Designing a minibinder for a Pseudoalteromonas integron-associated effector binding protein

Target sequence: MVIYRGFNALIDSTTLENPFIKTPREPLHTKFEVHSFADEWFEENLGIKARSQCIFCTPDLHEAHKYSIGFQNGCVAEIHPIGDYHIIFSENVIDFNNHSPEFDNSPETIKAWLSTQNYQIISDINDIPDGFKGELMMYCISYSVKVLRTNA

Starting binder sequence: NEEFEKIFEEAKKNILKLAKFRYGEENKEKLEELEKKIEKHKEKIIEAAKYAKEKGMSFSETIQFLVEIFF

A model of the two together, with the target as the first chain:
């Protein structure tokens, strides 16, 4: 199983650290309470602040490219976690941010919705279902990077 | 401080560019709201940029870091 991540800048290193462990994400295009309740749900139910502390990746090259497209120096890379890791995903949720605006008027209700999406946590990339093309939230300290192409 | 003002403006440009790409340029109200939120959080964004510099990140690595934290 190969995992891809899109970047909005050139990557000239073969290893990257997960910077979100020390500097958690605070997405401004998502209502803060929606983000916060979701992150809390993931921590309470799966043990990881998945929205704030994971890197986002996908087994689908075309989906990964969406994170690099529109940037002069964007790229897509194969990635592999180094050391212990966990991956959180749902076969029912291709991209979390497609759904987060639905909760803007009742942010706390996102927890009930998350509970119905059958989110899974795995520690082996090979346990990702065949044909899954959605968002993977990967908790790792660092990961290897093999750049495939750039948009320059 | 001109260095961090340049970093902030480039991060803001890239966050809005990604939002236009993901949500479409026709959603002007959402894009204007996002721009206001970015300005409101300027001090926090610059604080994160200072952290990135302490960690030895390049200019482009810093911009990517800020975009990923705040987008």
């Amino acid at each position: 199983m190969v995992i891809y991540r899109g970047f909005n800048a050139l990557i000239d290193s073969t290893t990257l650290e997960n910077p979100f462990i020390k500097t958690p994400r605070e997405p401004l295009h998502t209502k803060f309470e929606v983000h916060s309740f979701a992150d809390e749900w993931f921590e309470e139910n799966l043990g990881i602040k998945a929205r704030s502390q994971c890197i986002f990746c996908t087994p689908d090259l075309h989906e990964a490219h969406k994170y690099s497209i529109g940037f002069q120096n964007g790229c897509v890379a194969e990635i592999h976690p180094i050391g212990d890791y966990h991956i959180i995903f749902s076969e029912n949720v291709i991209d979390f941010n497609n759904h987060s605006p639905e909760f803007d008027n009742s942010p706390e209700t996102i927890k009930a919705w998350l509970s119905t999406q059958n989110y899974q946590i795995i520690s082996d990339i090979n346990d990702i279902p065949d044909g899954f093309k959605g968002e993977l939230m990967m908790y790792c300290i660092s990961y290897s990077v093999k750049v495939l192409r750039t948009n320059a | 401080n001109e260095e961090f003002e340049k970093i902030f403006e480039e991060a803001k440009k890239n966050i809005l560019k990604l939002a236009k790409f993901r949500y479409g340029e026709e959603n002007k109200e959402k894009l204007e709201e996002l721009e206001k939120k970015i300005e409101k959080h300027k001090e926090k964004i610059i604080e994160a940029a200072k952290y990135a510099k302490e960690k030895g990140m390049s200019f482009s690595e810093t911009i990517q870091f800020l975009v990923e934290i705040f987008f």

The binder has three helices. Helix 1 lies against target Y67 and I69 to F71, and helix 2 meets target E26, L28 and H29. Helix 3 crosses target F20 and T23, and the binder's last residues form backbone hydrogen bonds with the target loop from R25 to H29.

All structures and binding effects here are computed, and none has been measured. Each candidate changes the binder and is compared with the working design, the best one so far.

1. Q: What do F21->E, H41->V and I69->G do together?
A: The modelled interaction gets far weaker, and the starting design stays. No reliable pose emerges. The original side chains rest on target I69 (binder F21), target L28 (binder H41), and target F20 and T23 (binder I69). Stripping away so much packing plausibly costs the fit, but no single change can be blamed.

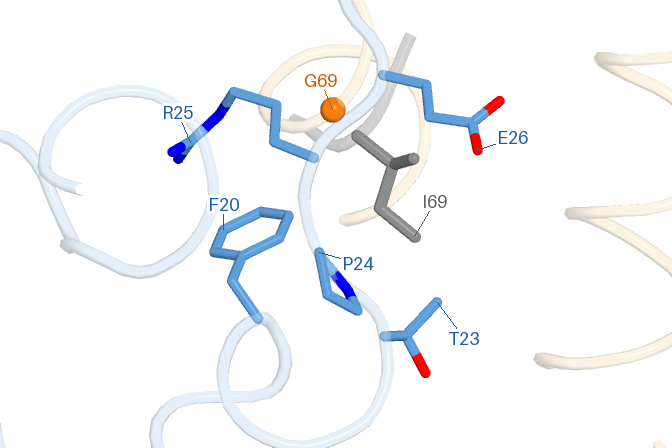
Binder I69->G near target F20, T23 and E26, with the old side chain gray, the new one orange and target residues blue. Here and below, any dashes link polar atoms that lie close in one sampled model; the text counts only contacts that most of the models share.

2. Q: How does K37->I in helix 2 fare?
A: Predicted binding is about the same, so the change is not kept. Isoleucine still packs against target L28 but cannot make lysine's hydrogen bond to that residue's backbone. The bond appears dispensable.

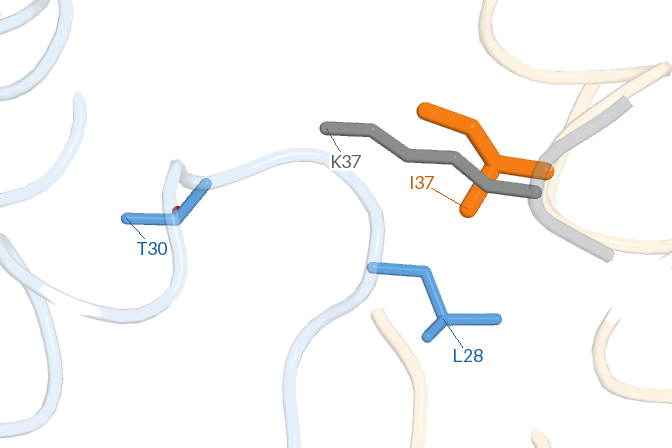
Binder K37->I beside target L28 and T30.

3. Q: What follows from combining H41->F, F70->Q and F71->Y?
A: The set is predicted to impair binding severely and is dropped. In the working design, binder H41 and F70 both lie against target L28, and binder F71 against target H29. Polar glutamine may cover the leucine poorly, but without a dependable pose that remains a guess.

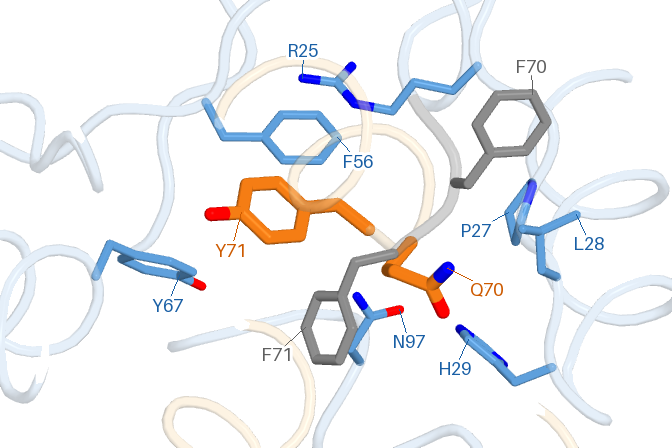
Binder F70->Q and F71->Y near target R25, P27, L28 and H29.

4. Q: What happens with L18->R in helix 1 and E68->Y in helix 3?
A: This candidate is a poorer predicted binder and is set aside. Arginine packs on target Y67 and F71, where leucine only grazed the latter. Tyrosine keeps contact with target F20 and hydrogen-bonds to target N8, but gives up glutamate's salt bridge to target R5 and the backbone bond to target R25. The larger side chain may displace the end of helix 3, though the arginine could also be responsible.

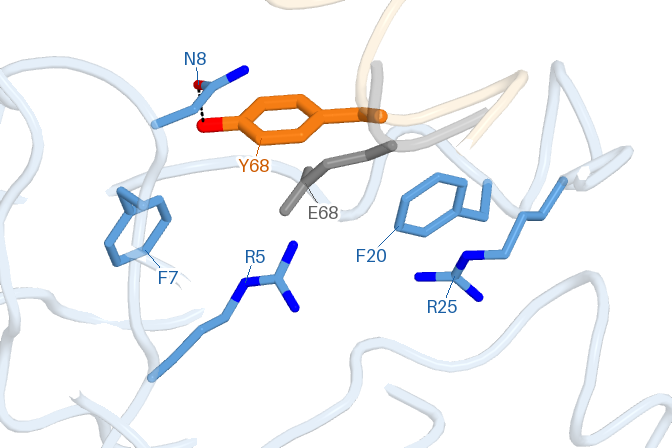
Binder E68->Y among target R5, N8, F20 and R25.

5. Q: What is the effect of F21->V, I69->Y and F71->Y?
A: They are expected to reduce affinity, and none is kept. Binder Y69 spreads along the target loop, adding hydrogen bonds to P24 and E26, while binder Y71 holds target H29 as before. However, binder V21 only brushes the target, and binder F65 and F70 lose packing on target T23 and E26, respectively. Gains at one position may come at its neighbors' expense.

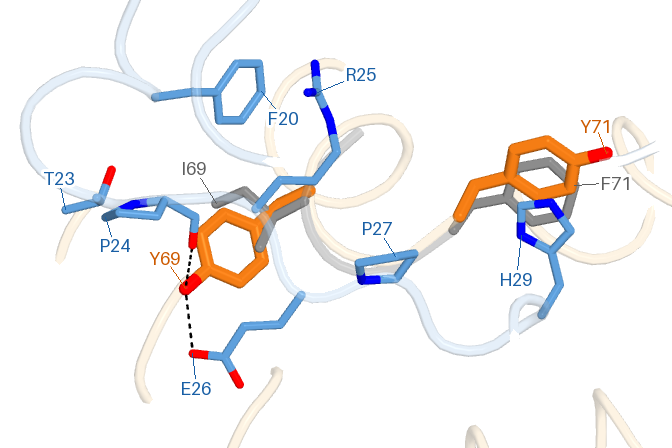
Binder I69->Y and F71->Y along the target loop from T23 to H29.

6. Q: How do E68->A and F71->G fare as a pair?
A: The modelled interaction gets stronger, and this becomes the working design. Alanine loses the salt bridge to target R5 but retains the packing on target F20 and the backbone bond to target R25. Glycine keeps the backbone bond to target H29, and binder R22 gains a hydrogen bond to that histidine. The backbone bonds may matter more here than the lost side chains, although neither change can be credited alone.

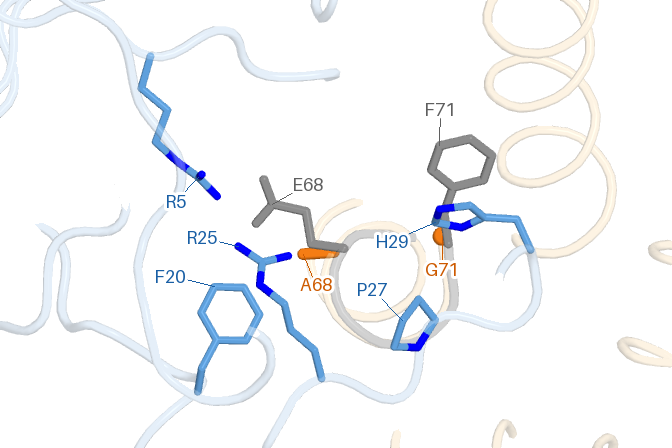
Binder E68->A and F71->G near target R5, F20, R25 and H29.

7. Q: What does A68->D do?
A: Computed binding hardly moves, and alanine stays. Aspartate restores the salt bridge to target R5 and keeps the contacts with target F20 and R25. The charge pair brings no evident net gain, perhaps because it must compete with hydration of both groups.

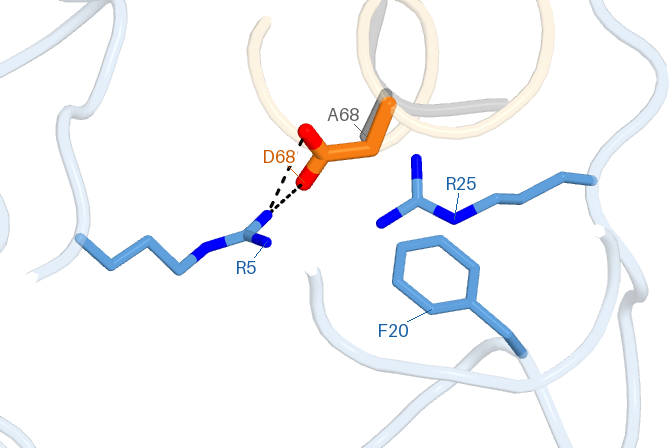
Binder A68->D beside target R5, F20 and R25.

8. Q: What comes of F21->K with G71->F?
A: The pair is computed to be highly unfavorable and is discarded. No trustworthy pose is found. Binder F21 packs on target K66 in the working design, so a lysine there might be repelled. Phenylalanine at binder position 71 was compatible with the starting pose, which casts suspicion on the lysine without isolating it.

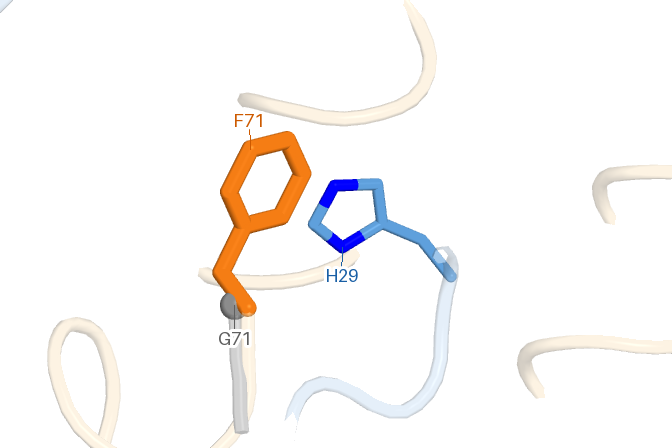
Binder G71->F next to target H29.

9. Q: How does the single change I69->E fare?
A: It is predicted to impair binding, so isoleucine stays. The backbone bond to target E26 survives, but the packing on target F20 and T23 is lost, and the new carboxylate sits close to that of E26. Both lost packing and like-charge repulsion probably contribute.

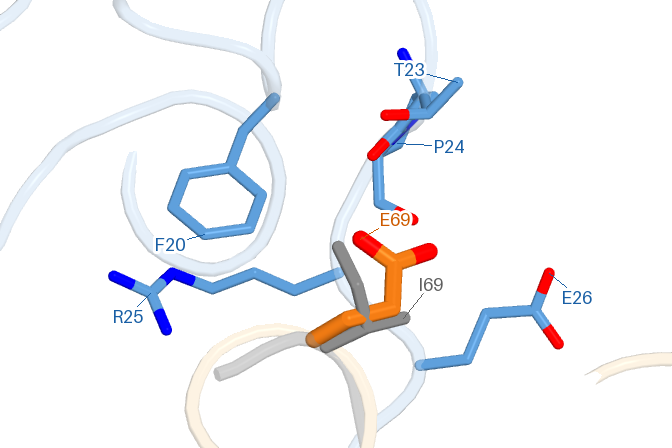
Binder I69->E near target F20, T23 and E26.

10. Q: What do H41->A and K44->Y in helix 2 do?
A: The result is a much poorer predicted binder, and it is not kept. Alanine still touches target L28, but tyrosine finds no lasting contact where lysine packed on target E26 and formed a salt bridge with it. Losing that charge partner is a plausible cause, as is the smaller side chain against L28.

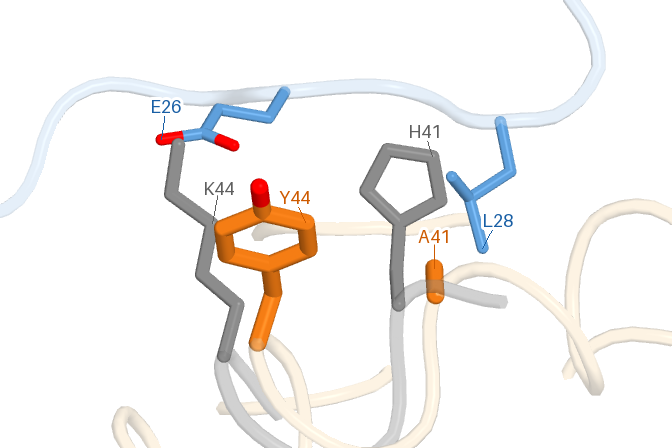
Binder H41->A and K44->Y near target E26 and L28.

11. Q: What is the outcome of K17->Y with I69->D?
A: Expected affinity drops sharply, and the working design stands. The placement is too uncertain to read new contacts. The changes remove a lysine that hydrogen-bonds to the backbone of target G70, and put an acid where it could repel target E26, as glutamate seemed to in candidate 9.

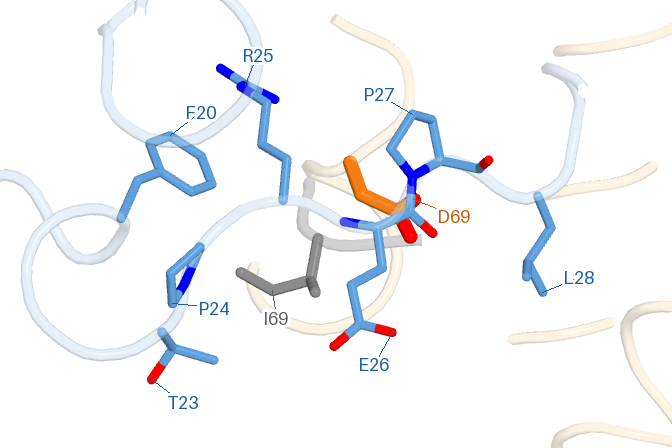
Binder I69->D, with the variant laid onto the earlier design's pose, near target F20, T23 and E26.

12. Q: How do R22->Q, L34->Y and H41->F fare together?
A: The modelled interaction gets much weaker, so all three are dropped. Glutamine keeps a hydrogen bond to target H29, and phenylalanine packs on target L28. Tyrosine retains leucine's packing and adds bonds to the backbone of target H29 and T30. These contacts do not explain the decline.

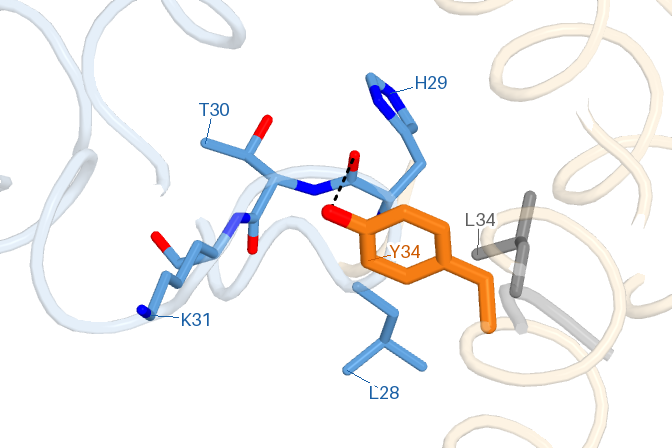
Binder L34->Y beside target L28, H29, T30 and K31.

13. Q: What does K17->S do by itself?
A: It is expected to reduce affinity, and lysine is retained. Lysine lies along target G70 and F71 and donates a hydrogen bond to the G70 backbone, whereas serine makes no persistent contact. The position seems to need a long side chain with a donor at its tip.

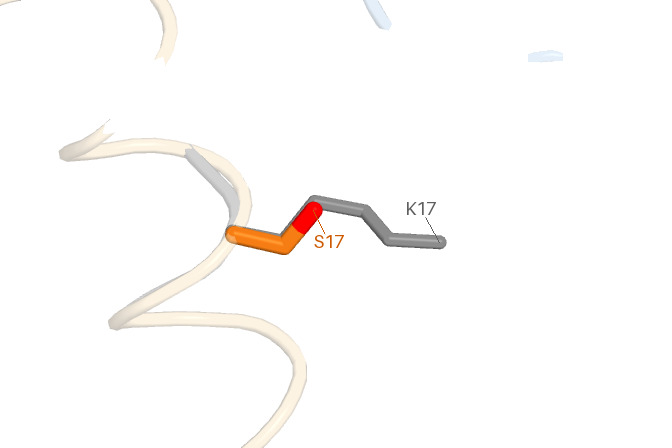
Binder K17->S, with the old binder laid onto the new pose and no target residue close enough to draw.

14. Q: What happens with Y51->V in helix 2?
A: Predicted binding is essentially unchanged, and tyrosine stays. It only skims target K22 and T23, and valine likewise skims T23. At this edge of the interface, side-chain size appears to matter little.

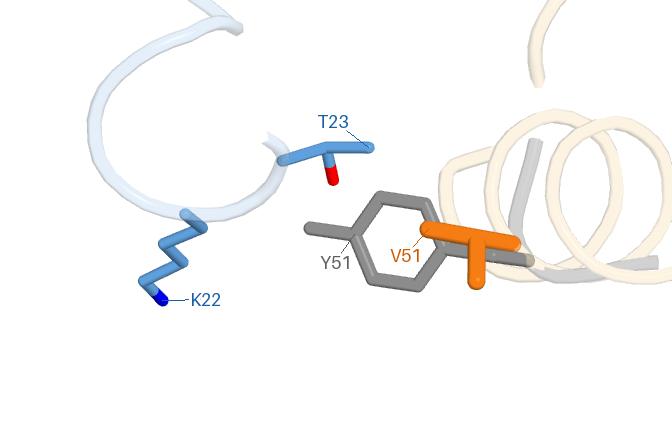
Binder Y51->V near target K22 and T23.

15. Q: What do F21->Y, A68->I and I69->L do together?
A: The trio is computed to be strongly unfavorable and is rejected. No convincing pose forms. Binder positions 68 and 69 both face target F20 and bond to the neighboring loop through their backbones, so added bulk or altered branching may disturb that fit. The tyrosine, replacing a ring that rests on target K66, could also contribute.

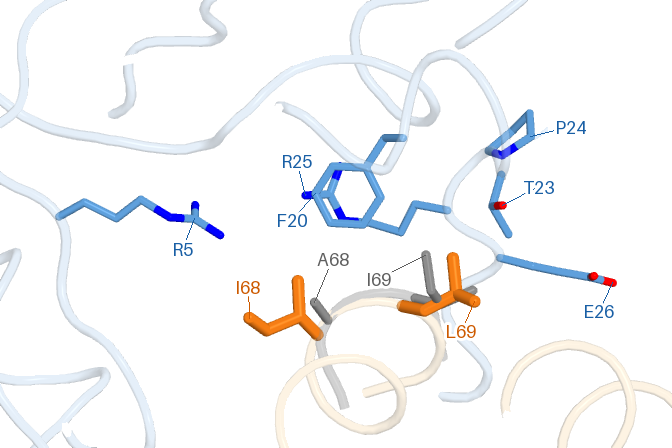
Binder I69->L and A68->I near target R5, F20, T23 and E26.

16. Q: How does the single change I69->K fare?
A: It is predicted to improve binding and enters the working design. Like isoleucine, lysine packs on target F20 and keeps the backbone bond to target E26. It adds a salt bridge with E26 and hydrogen bonds to target T23 and the backbone of T23 and P24. Elsewhere, binder K55 pairs with target E17, and binder E61 bonds to target S13. A hydrocarbon stem with a positive tip seems to suit this partly oily, partly acidic spot, consistent with the weaker prediction for glutamate.

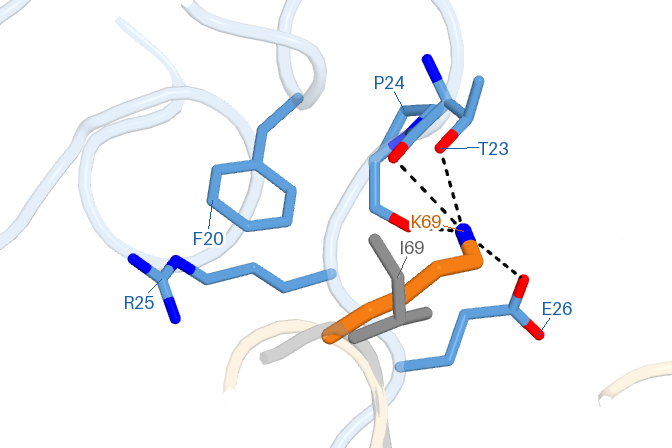
Binder I69->K among target F20, T23, P24 and E26.

17. Q: What follows from F21->M, F70->Y and G71->Y?
A: This candidate is a better predicted binder and becomes the working design. Binder Y70 preserves phenylalanine's contacts with target E26 and L28. Binder Y71 adds packing on target H29, while binder R22 leaves that histidine. Methionine, like the phenylalanine just before it, touches the target only lightly. Helix 1 gains a bond from binder N14 to target N8 and packing on target G70 and F71. Any of these may help, and Y71 also appeared in weaker predicted candidates, so the credit belongs to the set.

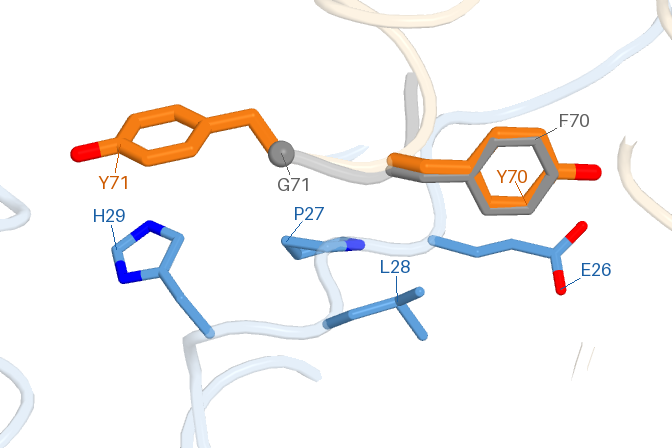
Binder F70->Y and G71->Y along target E26, P27, L28 and H29.

Candidate 17 is the best design overall, with a confidently modelled interface and far stronger predicted binding than the start. It carries F21->M, E68->A, I69->K, F70->Y and F71->Y.

Final binder sequence: NEEFEKIFEEAKKNILKLAKMRYGEENKEKLEELEKKIEKHKEKIIEAAKYAKEKGMSFSETIQFLVAKYY

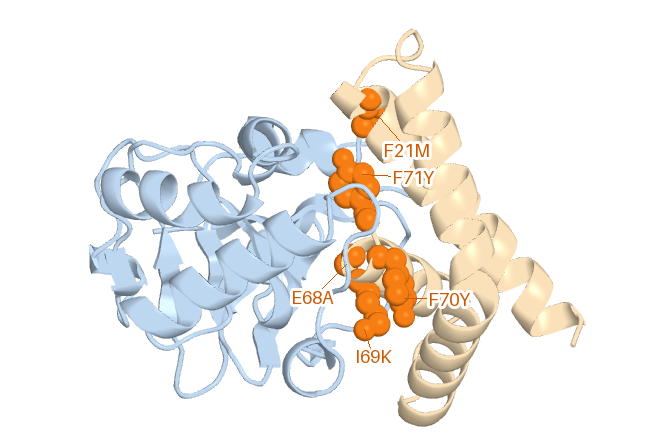
The final complex, with the target pale blue, the binder pale orange and side chains that differ from the start as orange spheres.

The predictions favor a binder whose positions 68 to 71 keep their backbone bonds to target R25, E26, L28 and H29. Position 68 does well with a small side chain against target F20 and needs no salt bridge. Position 69 favors lysine, which both packs on target F20 and pairs with target E26. An aromatic ring at 70 covers target L28, while 71 accepts glycine or an aromatic, depending on the accompanying changes.

Elsewhere on the binder, the predictions favor keeping K17 against target G70. H41 against target L28 and K44 paired with target E26 also look worth keeping, though neither was changed alone. Binder positions 37 and 51 tolerate the substitutions tried. The predictions argue against an acid at 69 or a short side chain at 17 and, more tentatively, against bulk at 68 or a charge at 21.